Client: My target is an archaeal DUF59 domain-containing protein, or possibly one domain of it: MPMMTDLAEEVRKALAKLRNPVSNAPEIFLECDVVIEKMGENILHIILYARDPYSPKLLIYAEAAKRIASKTPGVAKVYVEVRNHFMAEQINLMLNG

My starting antibody Fv is: VH: QVQLQQPGAELVQPGTSVRLSCKASGYNFTDDFMHWVKQRPGQGLEWIGEIDPEKGTTNYNEKFKTKATLTVDKSSSTAYMQLSSLTSEDSAVYYCTRSGLFFSSDDYWGQGTLVTVSA VL: DIQMTQSPASLSASVGETVTITCRASGNILGLLAWYQQKQGKSPQLLVYNAENLADGVPSRFSGSESGTQYSLKINSLQPEDFGSYYCQHLISFKLTFGSGTKLELK

Co-folded model of the target and the binder:
């Protein structure tokens, strides 16, 4: 059990490790405003607000966020939700179905 | 340099079990999922499943859910796949693979283990 | 579940020809598709990820494209080392699917 460590902060650090190979910027945070909510002990809800509502890559980043967060120690369950995107409903069905 | 080392071959009898190994080196073993893939002679690739080496959690192709069991040993950086109740349909090459699907050329495959289930 | 229908199953071509291999998804996968090459007797190697991005070290004669649910791998001016098998691959929500494969043979 990690003591003194915020699970949401650990997930945020893990997501930031995904870097653009040219700019070295954290790609998920470039593309989205990221909100991480605790939904219970060891259960997280990650909300990705798309900066570009027509981004062709949003599903790729959302799937990456789900896989990265699911690997973070101490996380038992992750829900990833996309908002502010024209395909949000379809993407959310693919991520959570 | 990243390497996934697999034994070259296993000769086994029908109805028995076999455990295949995949030893990882040259990277942090727990950084990514390890996948297992089946390829029968002259046939295509079939995904068996994946394991998160950090947590030991697994996701399986439904076709293989009762055939294959994936485990890891973090201390030796080794992934394992046990195949149970072997039949001739299990004769195939089995690969382990680590792939950086989203943002890199990190694409590493073992050499594969040829499993032959003798009659 | 998403099925990947790959065509053709086999293809004969000469060095210097241009060929196209296709993979059709049974539903919308929004570019989340990869292409792999497997030479005879060897492990698969990644060629294209996210439908259109070449993996490092892959020659520019390879290109991937997307139109709706159809994905294409094009190989311009075939070289002797390009003969082998090609597979598309899709991964979403912890479920991975390979296409059935295309065997590219020297005519």
């Amino acid at each position: 059990m990690p003591m003194m460590t915020d699970l949401a902060e650990e997930v945020r650090k893990a997501l930031a490790k995904l870097r653009n190979p040219v700019s070295n910027a954290p790609e998920i945070f470039l593309e989205c405003d990221v909100v991480i909510e605790k939904m219970g002990e060891n259960i997280l809800h990650i909300i990705l607000y798309a900066r570009d509502p027509y981004s062709p890559k949003l599903l790729i980043y959302a799937e990456a966020a789900k896989r990265i967060a699911s690997k973070t120690p101490g996380v038992a369950k992750v829900y990833v939700e996309v908002r502010n995107h024209f395909m949000a409903e379809q993407i959310n069905l693919m991520l959570n179905g | 340099q990243v390497q996934l080392q697999q034994p070259g071959a296993e000769l086994v009898q029908p109805g028995t079990s076999v455990r295949l190994s995949c030893k990882a080196s040259g990277y942090n073993f727990t950084d990514d999922f390890m996948h297992w893939v089946k390829q029968r002679p002259g046939q295509g690739l079939e995904w068996i499943g994946e394991i998160d080496p950090e947590k030991g959690t697994t996701n399986y192709n439904e076709k293989f859910k009762t055939k294959a069991t994936l485990t890891v040993d973090k201390s030796s950086s080794t992934a394992y796949m046990q195949l149970s109740s072997l039949t001739s349909e299990d004769s195939a090459v089995y690969y382990c693979t680590r792939s950086g699907l989203f943002f890199s050329s990190d694409d590493y495959w073992g050499q594969g283990t040829l499993v032959t289930v003798s009659a | 579940d998403i099925q990947m229908t790959q065509s053709p199953a086999s293809l004969s071509a000469s060095v210097g020809e241009t060929v196209t291999i296709t993979c059709r998804a049974s539903g919308n996968i929004l570019g989340l598709l990869a292409w792999y090459q497997q030479k005879q007797g060897k492990s698969p190697q990644l060629l294209v990820y996210n439908a259109e991005n070449l993996a490092d070290g892959v020659p520019s004669r390879f290109s991937g494209s997307e139109s709706g649910t159809q994905y294409s791998l094009k190989i311009n001016s075939l070289q002797p080392e390009d003969f082998g098998s090609y597979y598309c691959q899709h991964l979403i929500s912890f479920k991975l699917t390979f296409g059935s494969g295309t065997k590219l043979e020297l005519k």

Where does it sit?

Consultant: On a mostly helical face, where target L59, I60, I91 and M94 offer hydrophobic surface beside charged E63, K66, R67 and K71. Every structure and outcome here is computed; nothing is measured. Binder residues carry HC or LC for heavy or light chain, numbered sequentially along each, and the rest are the target's. Each round is compared with the reference, the best design so far.

Client: HC K55 hydrogen-bonds to the backbone of S70, T72 and V75 and rests on K71. LC L30 lies against L59, M87 and I91. Would K to R at HC position 55, with L to T at LC position 30, raise or lower binding?

Consultant: Lower it sharply, the predictions say, with no reliable placement of the binder. Arginine may fit that backbone niche poorly, or threonine may cover too little hydrophobic surface. The pair doesn't separate these.

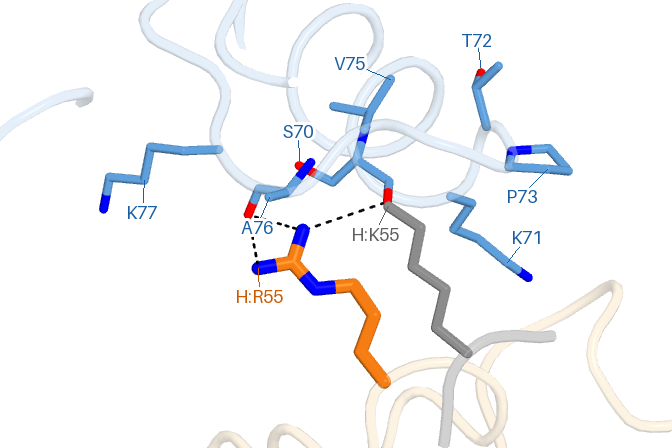
K to R at HC position 55 near S70, T72 and V75, with the old side chain gray, the new orange and the target blue. Only one of the repeated predictions is pictured each time, with dashes for its possible hydrogen bonds; only those that persist from model to model count as bonds in the text.

Client: HC F33 lies against R67 and K71. Does F to H at position 33 push affinity up or down?

Consultant: Far down, as modelled, and the binding position is uncertain. Histidine's smaller, more polar ring probably suits the hydrocarbon stems of those side chains less well.

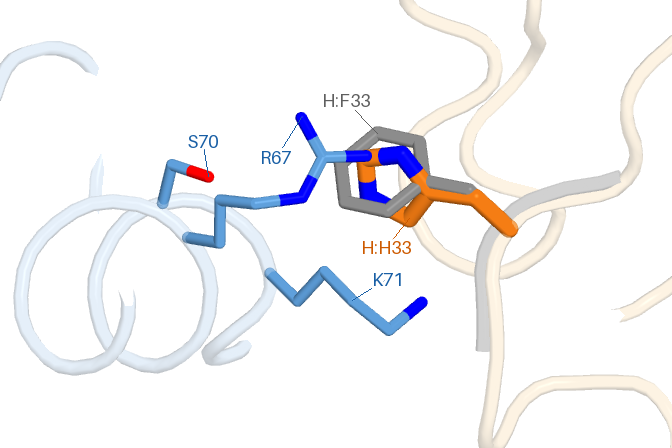
F to H at HC position 33, overlaid on the earlier pose near R67 and K71.

Client: Back to HC K55 and its backbone bonds. Would K to D at position 55 hurt?

Consultant: Yes, it's predicted to hurt badly, again without a trustworthy pose. Backbone carbonyls at a helix end welcome a positive hydrogen-bond donor, and short, negative aspartate likely cannot stand in.

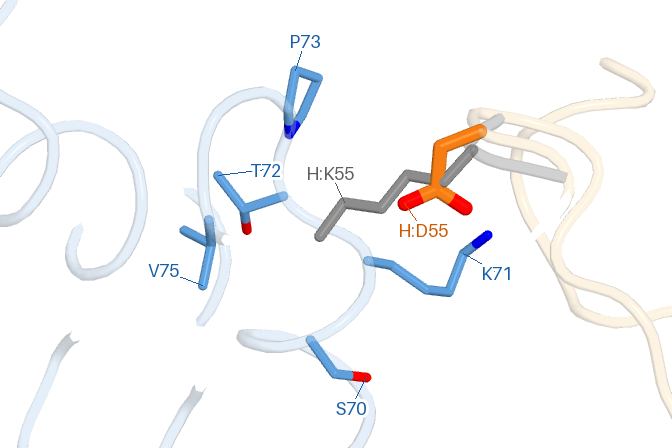
K to D at HC position 55, overlaid on the earlier pose near S70, T72 and V75.

Client: Predict the consequence of F to Y at HC position 33, over R67 and K71, plus L to T at LC position 32, which touches L59, I60 and E63.

Consultant: Stronger predicted engagement, so both enter the reference. HC Y33 keeps its packing and adds a hydrogen bond to the R67 backbone. LC T32 keeps L59 and I60 but leaves E63, while HC F102 loses A64. The new bond may help, but neither change earns sole credit.

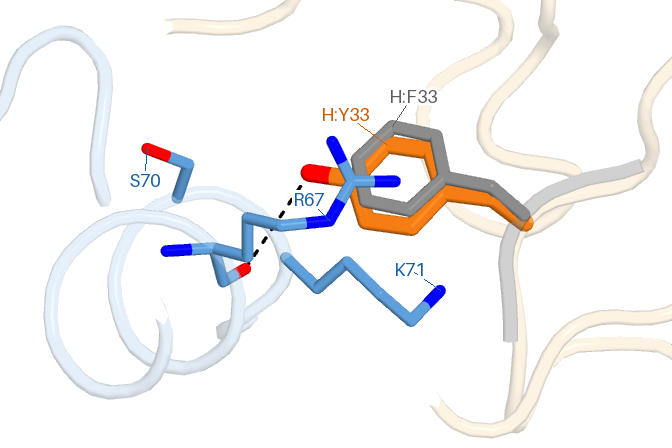
F to Y at HC position 33, with R67, S70 and K71.

Client: HC Y33 now both packs and hydrogen-bonds. How does Y to M at position 33 change binding?

Consultant: It severely erodes predicted binding. Methionine touches only K71, and HC K55 and HC E54 lose packing on K71 and P73, respectively. A flexible hydrophobic chain apparently cannot replace the flat ring.

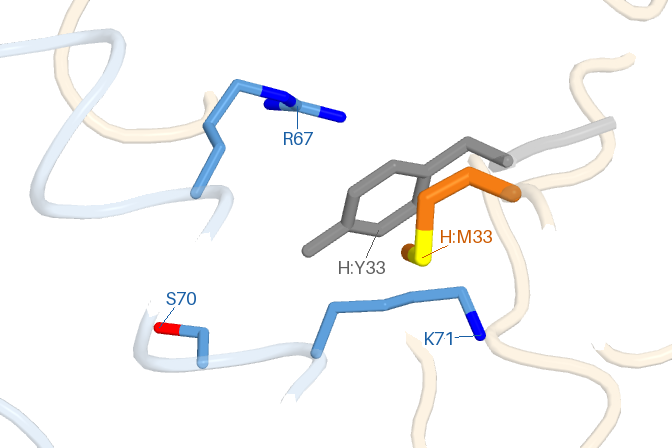
Y to M at HC position 33, beside R67 and K71.

Client: HC L101, in CDR-H3, only grazes A64 and R67. Would L to D at position 101 raise or lower binding?

Consultant: Raise it, the predictions say, and this becomes the reference. Aspartate meets R67 in a salt bridge, although LC F94 loses contact with that arginine. Pairing the charge seems worth more than a loosely placed leucine.

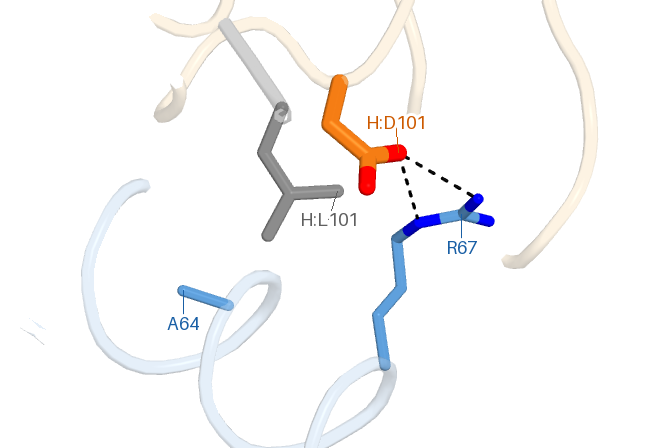
L to D at HC position 101, with A64 and R67.

Client: Take Y to F at HC position 33 with D to L at HC position 101. The current residues bond to R67's backbone and side chain, respectively. Up or down?

Consultant: Down, as computed. Phenylalanine still packs on R67 and K71, and LC F94 regains R67, but leucine hardly reaches it. Both polar bonds disappear, which probably explains the drop, in unknown shares.

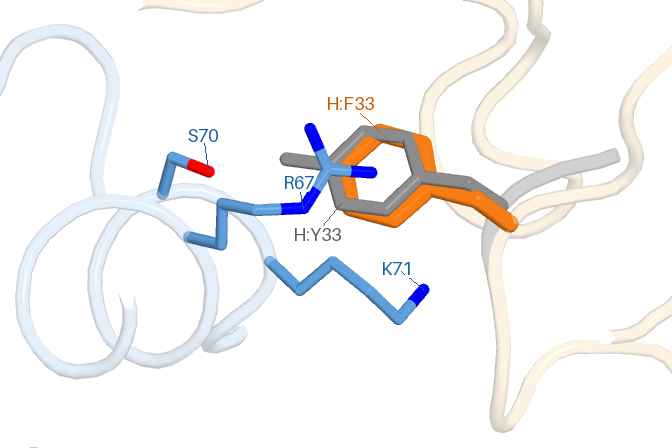
Y to F at HC position 33, near R67 and K71.

Client: HC D52 salt-bridges K71, while LC S93 hydrogen-bonds to E63, K66 and the L95 backbone. Would D to N at HC position 52, with S to D at LC position 93, hurt?

Consultant: No real effect is predicted, so the reference stays. HC N52 loses the bridge, and HC T30 and HC K55 each lose a hydrogen bond. However, HC D32 picks up K71, and LC D93 forms a salt bridge with K66 while giving up the L95 bond. Gains and losses may cancel.

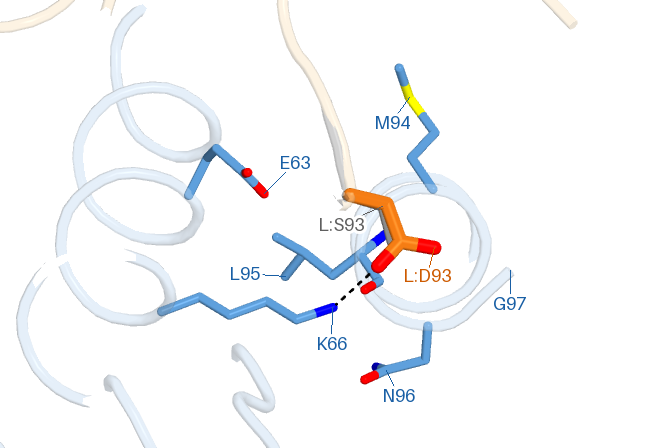
S to D at LC position 93, with E63, K66 and L95.

Client: Predict the consequence of Y to Q at HC position 33, the ring over R67 and K71.

Consultant: Much weaker engagement is expected. Glutamine merely brushes K71, and the salt bridge from HC E50 to R67 goes too. Hydrogen-bonding ability without the ring seems insufficient.

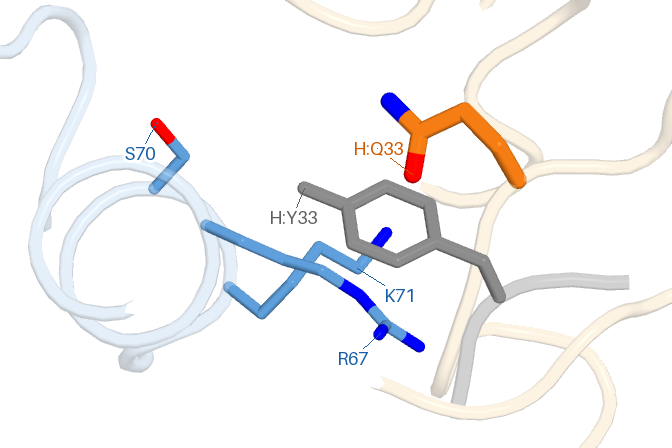
Y to Q at HC position 33, alongside R67 and K71.

Client: LC I92 nestles against L59, E63 and M94. What does I to N at position 92 do?

Consultant: It erodes modelled binding. Asparagine loses L59 and scarcely meets the other two. LC N28 gains Q90 and LC F94 gains R67, but that apparently cannot repay the lost hydrophobic packing.

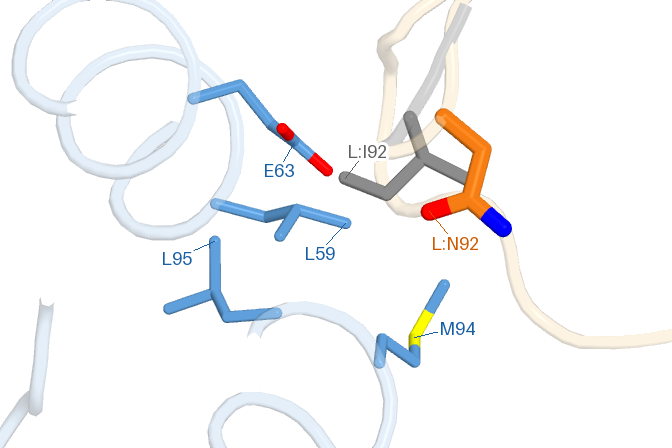
I to N at LC position 92, with L59, E63 and M94.

Client: Would D to Y at HC position 52, the salt-bridge partner of K71, raise or lower binding?

Consultant: Lower it, by prediction. Tyrosine packs on K71 and bonds to its backbone, and HC D32 takes over the bridge, but HC T30 and HC Y33 lose their hydrogen bonds. Since the pair containing asparagine here was tolerated, bulk may matter more than lost charge.

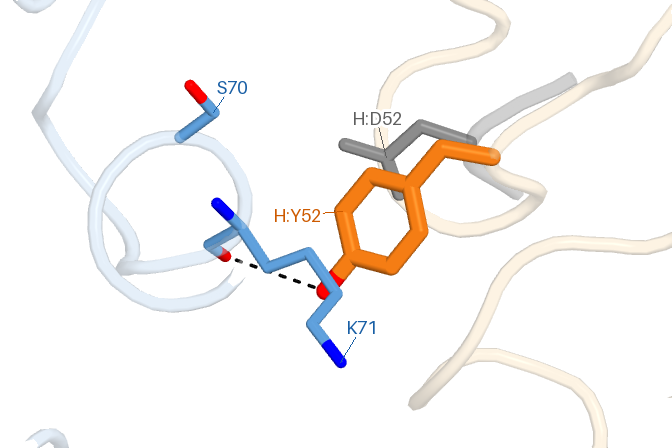
D to Y at HC position 52, beside S70 and K71.

Client: HC D31 just skims K71, while HC Y33 spans R67 and K71. Do D to I at position 31 and Y to D at position 33 together push affinity up or down?

Consultant: Steeply down, in the predictions. HC I31 stays marginal. HC D33 salt-bridges both R67 and K71, yet the ring's packing vanishes, along with hydrogen bonds from HC T30 and HC K55. Losing the ring is the likelier cause, though it isn't isolated here.

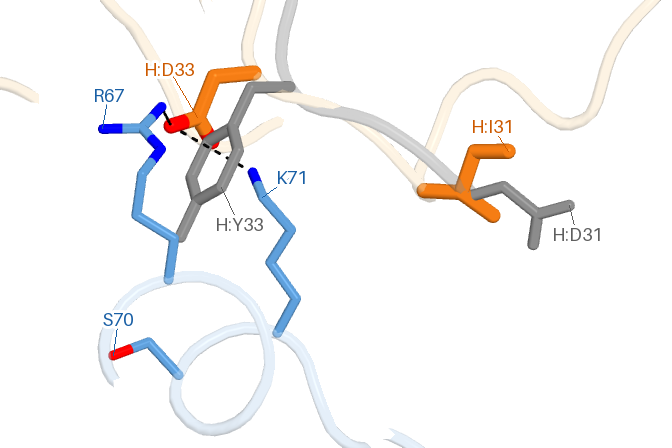
Y to D at HC position 33 and D to I at HC position 31, near R67 and K71.

Client: Would Y to N at HC position 33, on that same R67 and K71 surface, hurt?

Consultant: Yes, it's predicted to hurt greatly. Asparagine makes little contact with either. K71 trades its bonds with HC T30 and HC D52 for salt bridges with HC D32 and HC D101, suggesting that the ring helps organize its neighbours.

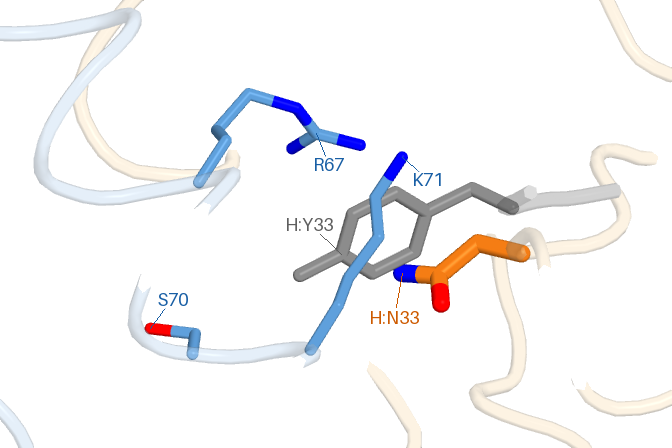
Y to N at HC position 33, with R67, S70 and K71.

Client: Predict the consequence of D to S at HC position 31, on the fringe of K71.

Consultant: Essentially no change in predicted engagement, and the reference stands. Serine is equally peripheral, so this aspartate probably contributes little.

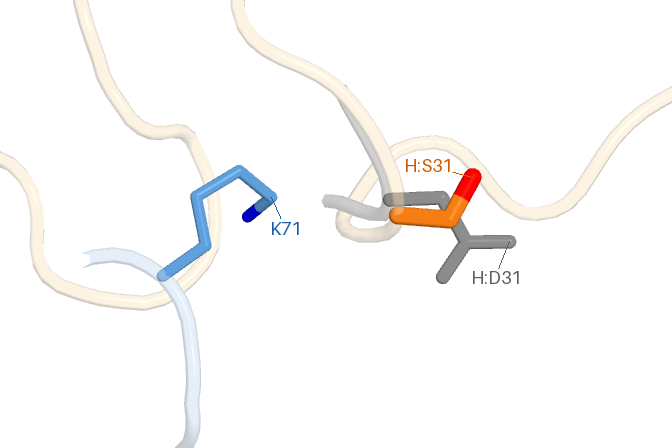
D to S at HC position 31, near K71.

Client: HC D32 also has only glancing contact with K71. How does D to E at position 32 change binding?

Consultant: It boosts predicted binding and joins the reference. Glutamate itself still hardly touches K71, so its own contacts don't explain the gain. The effect may be indirect: HC K55 moves a backbone bond from V75 to K71 and packs on V75, while HC F103 gains I68.

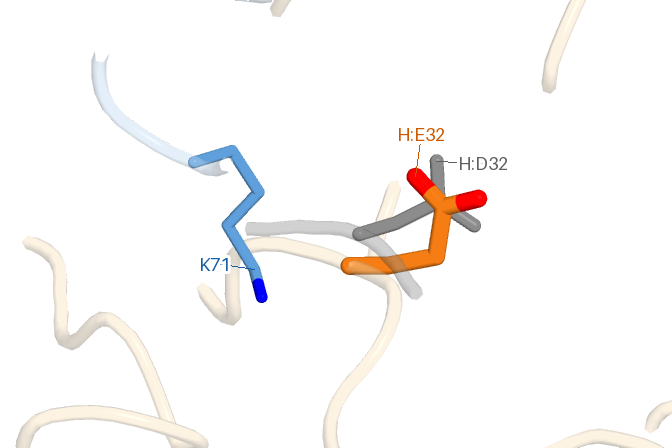
D to E at HC position 32, near K71.

Client: HC D101 still salt-bridges R67. Would D to L at position 101, by itself, raise or lower binding?

Consultant: Lower it, according to the predictions. Leucine only skims R67, HC F103 loses I68, and HC K55 returns to its earlier bonds. This supports the salt bridge as the reason aspartate helps.

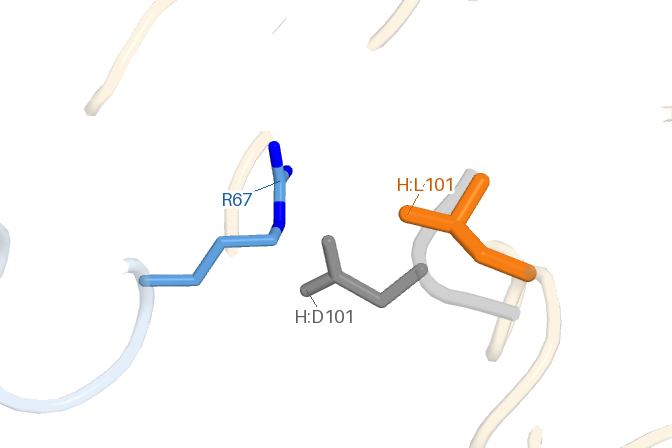
D to L at HC position 101, beside R67.

Client: Which design comes out best?

Consultant: The one carrying HC E32, HC Y33, HC D101 and LC T32. It is predicted to bind far better than the start, with a confidently modelled interface: VH: QVQLQQPGAELVQPGTSVRLSCKASGYNFTDEYMHWVKQRPGQGLEWIGEIDPEKGTTNYNEKFKTKATLTVDKSSSTAYMQLSSLTSEDSAVYYCTRSGDFFSSDDYWGQGTLVTVSA VL: DIQMTQSPASLSASVGETVTITCRASGNILGTLAWYQQKQGKSPQLLVYNAENLADGVPSRFSGSESGTQYSLKINSLQPEDFGSYYCQHLISFKLTFGSGTKLELK

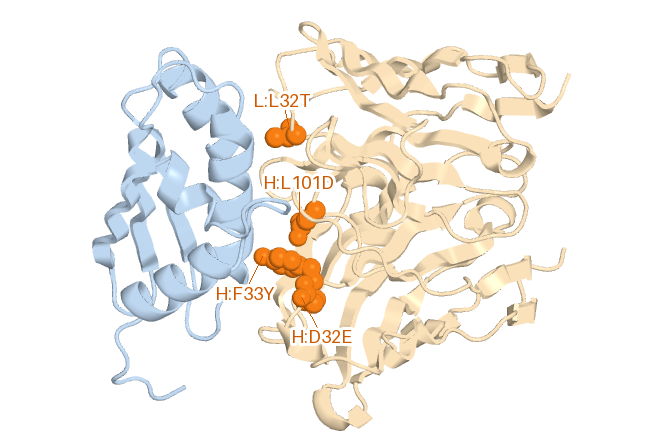
The whole final complex, with the target pale blue, the binder pale orange and the changed side chains as orange spheres.

Client: So what does this target want from a binder?

Consultant: The predictions favor a combination of packing and charge pairing around R67 and K71. HC position 33 wants a six-membered aromatic ring, tyrosine in the best design. Acidic HC E50 and HC D101 pair with R67, and HC D52 with K71. Lysine at HC position 55 reaches the backbone from S70 to T72. Glutamate beats aspartate at HC position 32, while HC position 31 tolerates serine.

Beside that, they favor hydrophobic cover: LC I92 on L59 and M94, and probably LC L30 on L59, M87 and I91. HC F102, HC F103 and LC F94 add aromatic packing, though they were never varied.

They argue against histidine or non-aromatic residues at HC position 33, aspartate at HC position 55, bulky tyrosine at HC position 52, leucine at HC position 101 and polar asparagine at LC position 92. Extra salt bridges do not appear to make up for a missing ring over R67 and K71.